Side-chain changes in a nanobody directed at a fungal thioesterase domain

A binder at this site had to cover hydrophobic side chains, including L17, W53 and L57, while accommodating charged neighbors such as R3, E9 and D14. Burying the former is favorable, but stripping water from the latter is costly unless polar partners replace it. The target was a thioesterase domain-containing protein from Pezizomycotina, and the binder was a 125-residue nanobody. All structures and changes in binding came from computational assessment of predicted interfaces, and none was measured.

Target sequence: MRRNSPIYEFLLSDILLVSASKGVVTARLPVKLCHLNSKGTLHGTVSACLTDWAGGLAIATHGREKTGVSTDIHTTFLSTAKEGDVLEIEGRTDKVGGTLAFTSVEIRKVGEDGASGVVAMGSHTKYVKQ

Starting nanobody: QVQLQESGGGLVQAGGSLRLSCAASGHTFRTQAMGWFRQAPGKEREFVGAIIVLIGRTSYADSVKDRFTISRDNAKNTVYLEMNNLKPEDTAVYYCAAANRLILSPSQQGSADYWGQGTQVTVSS

In silico complex, binder last:
Amino acid sequence: MRRNSPIYEFLLSDILLVSASKGVVTARLPVKLCHLNSKGTLHGTVSACLTDWAGGLAIATHGREKTGVSTDIHTTFLSTAKEGDVLEIEGRTDKVGGTLAFTSVEIRKVGEDGASGVVAMGSHTKYVKQ
Amino acid sequence: QVQLQESGGGLVQAGGSLRLSCAASGHTFRTQAMGWFRQAPGKEREFVGAIIVLIGRTSYADSVKDRFTISRDNAKNTVYLEMNNLKPEDTAVYYCAAANRLILSPSQQGSADYWGQGTQVTVSS
């Protein structure tokens, strides 16, 4: 039916791809009201969505045409973010085999260095056999 | 700040092929995505396909998948739409669009920041 996900369109419409090379993508997402939970902090589903999205995009830098299907997505929530923060997302392929591709994702707040700036970390494994 | 110029439109018989070009000029370094929309008489403008500038990944509307191909010539700042096996229902004005963000879709036509003037494609039966 369509090439874009409504979930990506809703949550990630303002995402900016900052750089890309084989196996690594970096993006930025300003945190807006639609990203917040009822307590006014970044909703965990946004971090999970970014783990899903960035892992898939990192695999795409290897030139594969078919997207494959996810076998697992794991997100560890380490700190919060608020409206007005800018998230920086790095997706990286750890291994791309004939059958499976393994990716890691790190989400941080721009301007906060070290471990205290890490909002979430995740992994995303896809079945990529063509 | 980004100007888009389409070319390559015209009249073609059903089953034929046509290649559209969209040359971009101006401040193109912020452009995240470029793509094509089309509007047939009496219908809403619809998404045809798009390309992510940095990685070259393409996406297409289902109605044109496997018949249309988008490519980009980075040296010429030009995006192409190669249309094969054309059908009368492909008749439309084709618009090039560019966005400073990644998502171009029919549900978010406002996501495009720049539009070309359009080029007419007519497919006769």

Residues are numbered sequentially along each chain, without an antibody numbering scheme. Each mutant was made from, and compared with, the best design up to that point, called the parent sequence.

1. S59P replaced a CDR2 serine that grazed target R3. Against the parent sequence, predicted binding was much weaker. No reliable complex emerged, and the serine was kept. So small a contact could hardly explain the loss; proline, which restricts the backbone and lacks an amide hydrogen, may have distorted the end of CDR2.

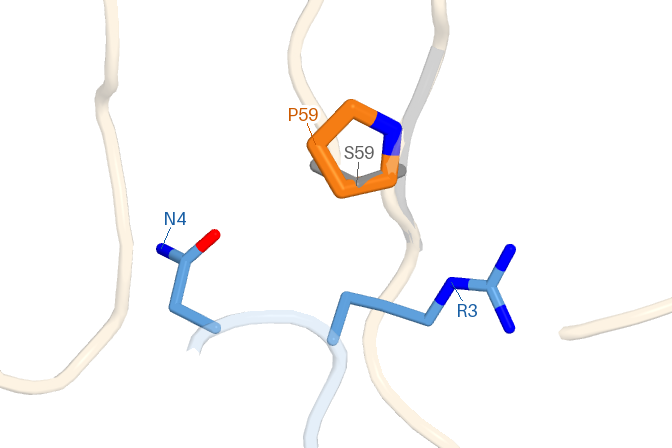
S59P laid onto the parent's pose near target R3 and N4, with the old side chain gray, the new one orange and target residues blue. Here and below, any dashes link polar atoms that lie close in one sampled model; the discussion ignores those that don't recur across predictions.

2. I52R and R57S altered two CDR2 residues: I52 lightly touched target L17 and L57, and R57 rested against target A60. Built from the parent sequence, this mutant was predicted to be the weaker binder and was dropped. Its placement was uncertain. A charge beside two leucines was a plausible liability, although the effects of the two changes could not be separated.

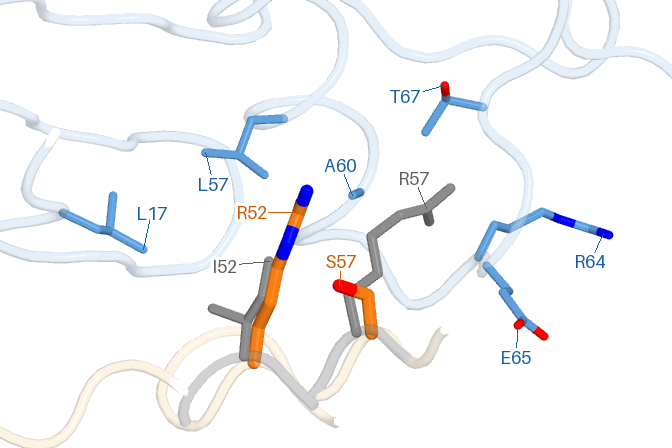
I52R and R57S with target L17, L57, A60 and nearby residues.

3. I55Y, R57P and S59D changed CDR2 residues that met target L57, A60 and, marginally, R3, respectively. Together they appeared to impair predicted binding severely and were discarded. The mutant had no dependable pose. Aromatic bulk, a constrained backbone or the new charge could each have been responsible.

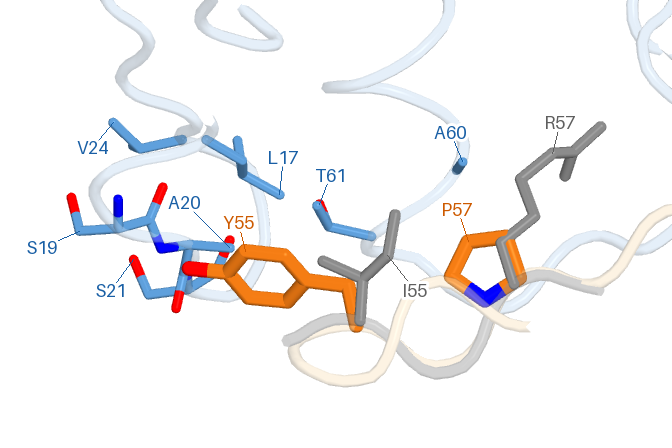
I55Y and R57P laid onto the parent's pose, with target L17, A20, A60 and T61 among the residues drawn.

4. Q32I replaced a CDR1 glutamine that lay against target L16 and L17 and hydrogen-bonded to the L17 backbone. For this mutant, computed binding strength shrank sharply, so glutamine stayed. No convincing pose was found. Isoleucine might seem suited to a pair of leucines, but its side chain cannot hydrogen-bond, and it probably left the edge of the target strand without a polar partner.

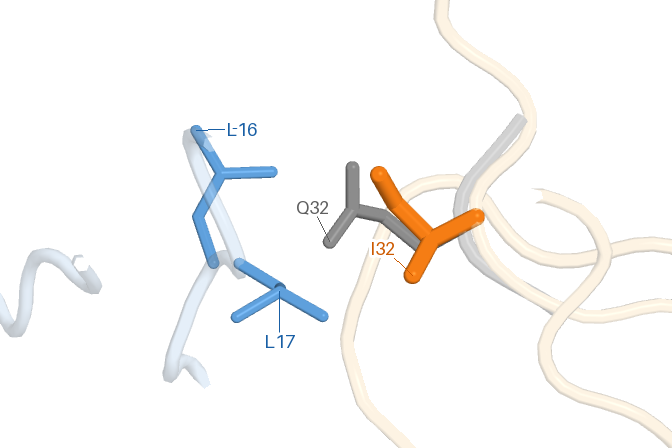
Q32I laid onto the parent's pose beside target L16 and L17.

5. S59W returned to the serine at the fringe of target R3. This change tended to worsen modelled binding and was not retained. The complex could not be placed with confidence. Tryptophan can stack against arginine, but there may have been too little room for it beside the target's N-terminal loop.

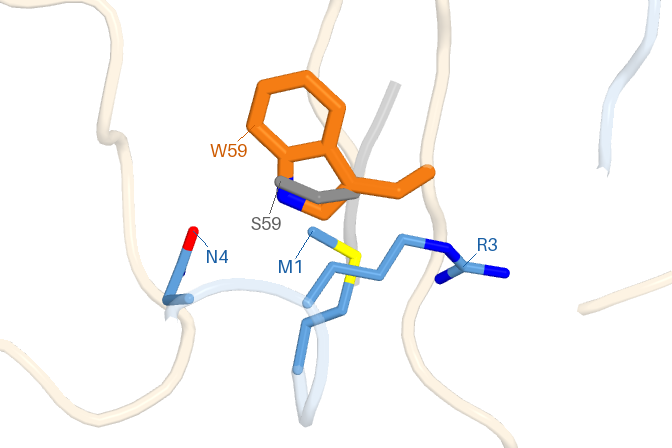
S59W with target M1, R3 and N4.

6. L102A and S111R both lay in CDR3, where L102 pressed against target L17 and W53 and S111 had no consistent contact. With both changes, the complex was expected to be more stable, and this mutant became the parent sequence. A102 only brushed target I15, L17 and W53, while R111 formed a salt bridge with target D14, which binder R101 relinquished. The pose shifted: binder F47 reached target N4, and binder R57 hydrogen-bonded to target T67 but also approached the like-charged K126. The smaller side chain may have let the nanobody resettle while the arginine anchored it, but neither change was tested alone.

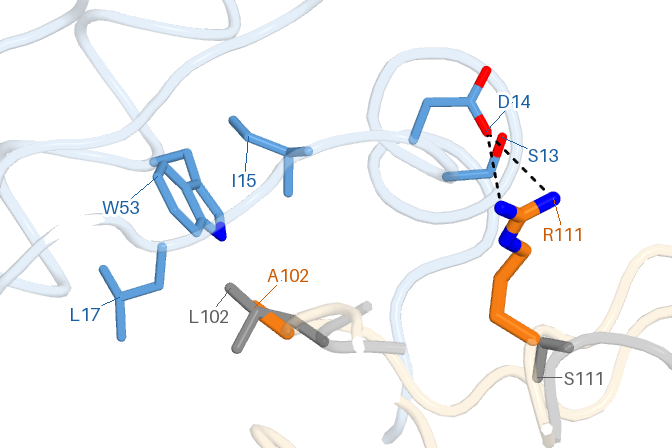
L102A and S111R with target S13, D14, I15, L17 and W53.

7. I55F enlarged the CDR2 residue that sat against target L57. Relative to the new parent sequence, predicted binding was far weaker, and the change was rejected. No trustworthy pose remained. The ring preserved hydrophobicity, so its size or shape was the likelier problem against the target helix.

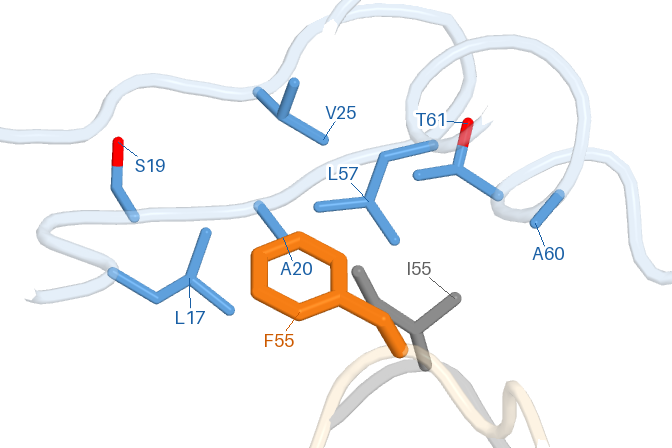
I55F laid onto the parent's pose near target L17, L57, A60 and T61.

8. S107M lengthened a CDR3 residue in slight contact with target E9. The resulting mutant was modelled as a much weaker binder than the parent sequence and was set aside. It lacked a well-defined pose, and the original contact explained little. A small hydroxyl group may simply have suited the neighborhood of a carboxylate better than a long, nonpolar chain.

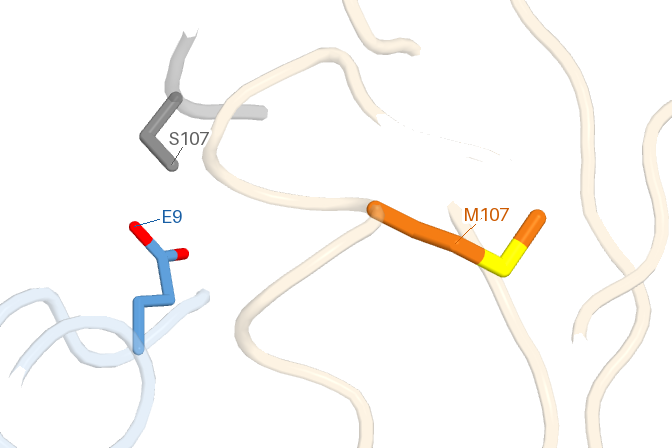
S107M laid onto the parent's pose beside target E9.

9. I103Y replaced a CDR3 isoleucine by then nestled among target Y8, E9, L12 and I15. The change appeared to damage predicted binding greatly, and isoleucine was retained. No reliable arrangement was obtained. A recess fitted to a compact aliphatic group probably could not accept a longer, flat ring with a polar tip.

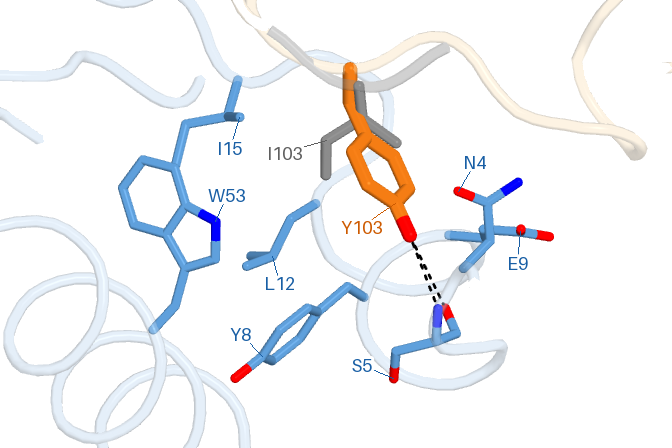
I103Y with target Y8, E9, L12, I15 and W53 among the residues drawn.

10. P106R and R111G replaced a CDR3 proline resting on target E9 and the arginine paired with target D14. For this mutant, predicted binding strength fell steeply, and the parent sequence stood. The pose was unresolved. Removing the salt bridge and loosening the loop were both plausible causes, and an arginine near E9 evidently did not compensate.

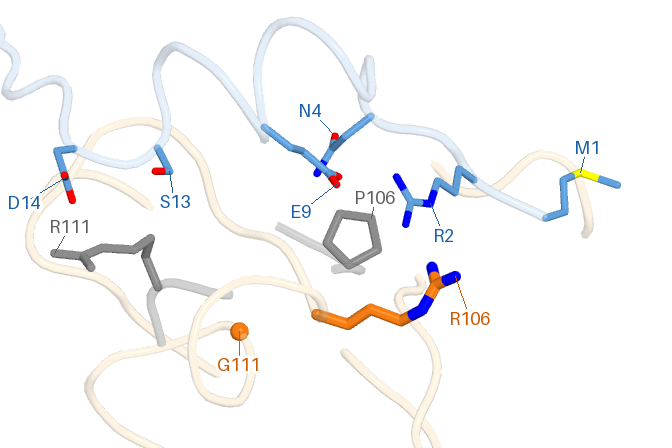
P106R and R111G with target E9, S13, D14 and nearby residues.

11. S105G removed a CDR3 side chain that lay against target E9 and hydrogen-bonded to it. This change tended to improve modelled binding greatly and was carried forward. G105 scarcely met E9, but the binder's S107 backbone now hydrogen-bonded to that glutamate, and Q108 bonded to its backbone. Binder R101 regained its salt bridge with target D14 while losing a bond to the D14 backbone and contact with target L16; binder I103 lost contact with target Y8. Glycine probably allowed a loop conformation that engaged E9 better than the serine had.

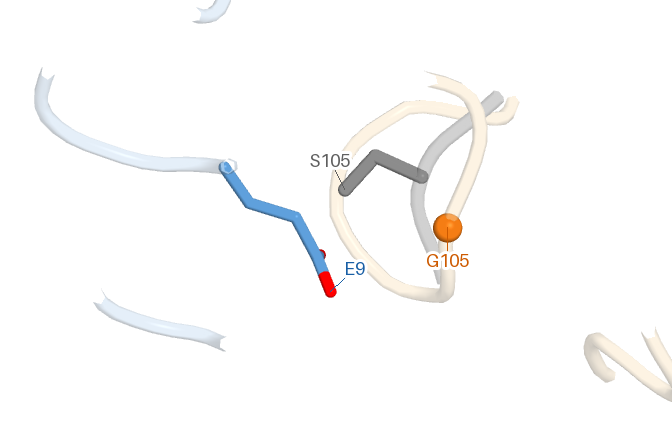
S105G beside target E9.

12. I55V shortened the CDR2 isoleucine, which at this stage touched target L57 and T61. With valine in place, the complex was expected to be more stable, and the mutant became the parent sequence. V55 kept both contacts and added target A60. Elsewhere, binder I103 recovered target Y8, while the salt bridge from binder R101 to target D14 lapsed again. Losing one carbon while keeping the branch at the beta carbon may have seated the loop closer to the helix.

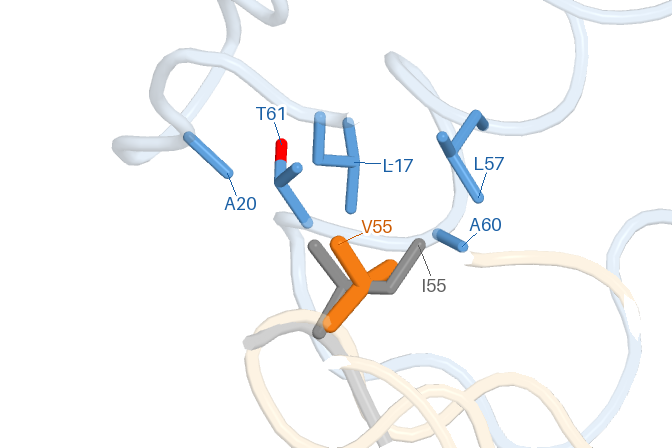
I55V with target L17, A20, L57, A60 and T61.

13. I52A truncated the CDR2 residue that only skimmed target L17 and L57. Compared with the parent sequence, computed binding was much weaker, so I52 remained. No confident placement resulted. Such light contacts did not account for the loss; the isoleucine may have supported the shape of CDR2, a role that would also fit the result for mutant 2.

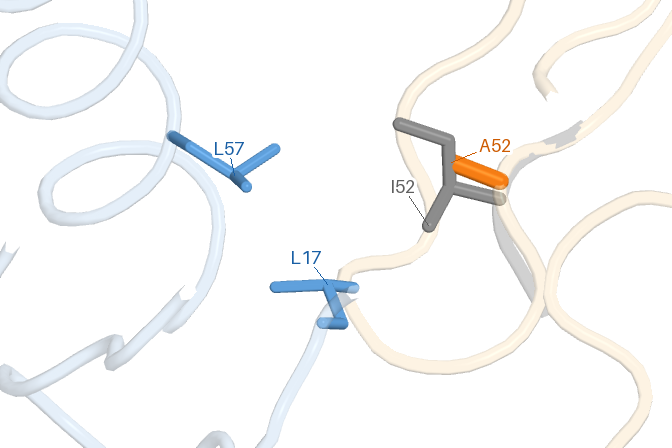
I52A laid onto the parent's pose near target L17 and L57.

14. V55L replaced the binder valine lying against target L57, A60 and T61. This mutant was predicted to be a far weaker binder than the parent sequence and was abandoned. Its pose was indeterminate. Leucine has the same mass as the tolerated isoleucine but branches farther from the backbone, suggesting, along with the phenylalanine result, that this position needed a compact, beta-branched shape.

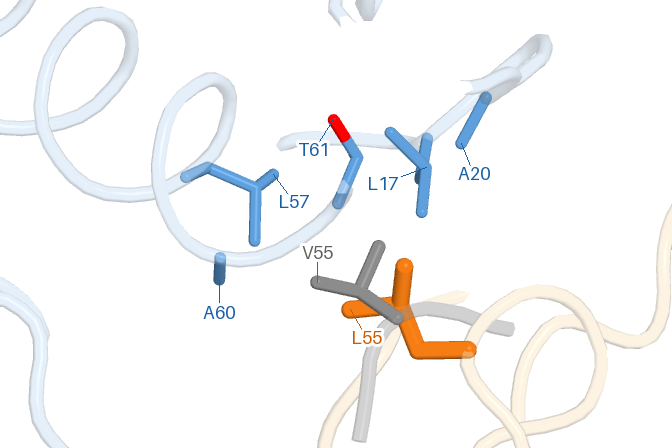
V55L with target L17, A20, L57, A60 and T61.

15. G105A added a methyl group to the CDR3 glycine at the margin of target E9. It appeared to impair predicted binding heavily, and glycine was kept. No dependable complex was found. Since both alanine and serine fared worse than glycine, any side chain probably hindered the favored loop conformation, a cost that serine may have partly offset with its hydrogen bond.

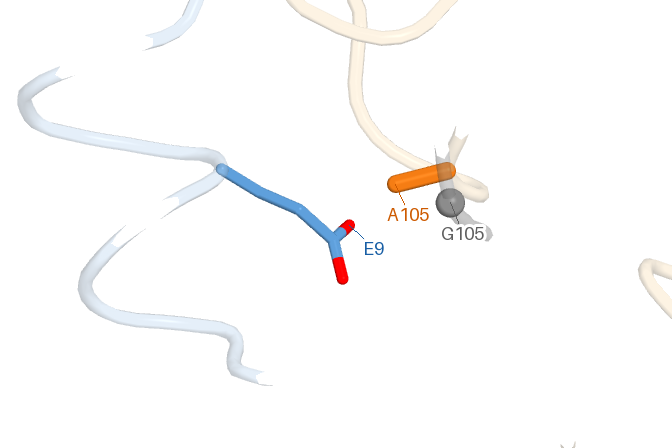
G105A laid onto the parent's pose beside target E9.

16. R30S, R57D and A112I were introduced together. Binder R30 and A112 had no steady target contacts, whereas R57 lay against target R2, G56 and L57, close to the positive charges of R2 and K126. For this mutant, predicted binding strength grew, and all three changes were kept. D57 formed a salt bridge with target R2 and rested on target L57 and A60, while S30 and I112 stayed out of regular contact. Binder T69 gained target M1, although binder S59 lost contact with target N4 and binder A102 lost a backbone hydrogen bond to target I15. Turning repulsion into attraction was the most evident explanation, but no mutant isolated R57D.

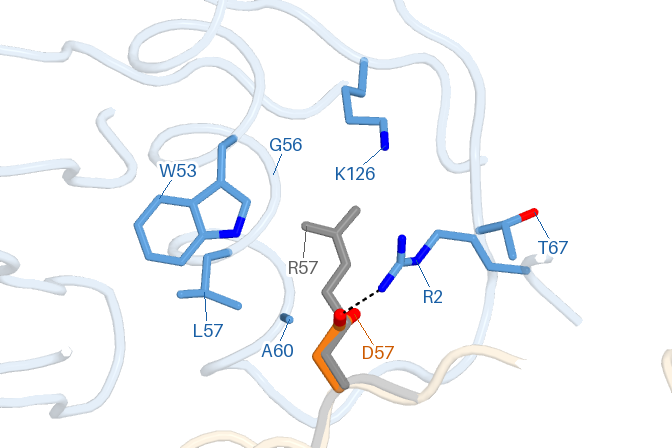
R57D with target R2, L57, A60, K126 and nearby residues.

Mutant 16 was the best design overall, with a confidently modelled interface and predicted binding far stronger than that of the starting nanobody. It carried R30S, I55V, R57D, L102A, S105G, S111R and A112I.

Final nanobody: QVQLQESGGGLVQAGGSLRLSCAASGHTFSTQAMGWFRQAPGKEREFVGAIIVLVGDTSYADSVKDRFTISRDNAKNTVYLEMNNLKPEDTAVYYCAAANRAILGPSQQGRIDYWGQGTQVTVSS

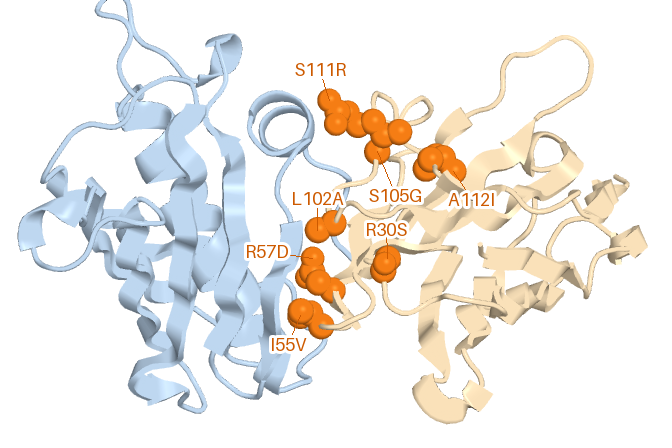
The whole final complex, with the target pale blue, the binder pale orange and side chains that differ from the start shown as orange spheres.

The predictions favored compact hydrophobic contacts bordered by matched polar groups. Binder V55 suited the helical surface at target L57, A60 and T61, and binder I103 filled the recess formed by target Y8, E9, L12, I15 and W53. Binder Q32 supplied a hydrogen bond to the target L17 backbone, while glycine at binder position 105 apparently let S107 and Q108 engage target E9. An arginine at binder position 111 complemented target D14, and an aspartate at 57 complemented target R2, although both arrived with other changes, as did the small alanine at 102. The nanobody framework also covered the target's N-terminus, with Y60 making backbone hydrogen bonds to target R2 and N4.

On the binder, the predictions disfavored aromatic rings at 55 and 103, leucine at 55, a side chain at 105, and isoleucine in place of Q32. They also favored keeping I52, S59 and S107, whose light initial contacts gave little warning of how poorly the tested replacements would fare.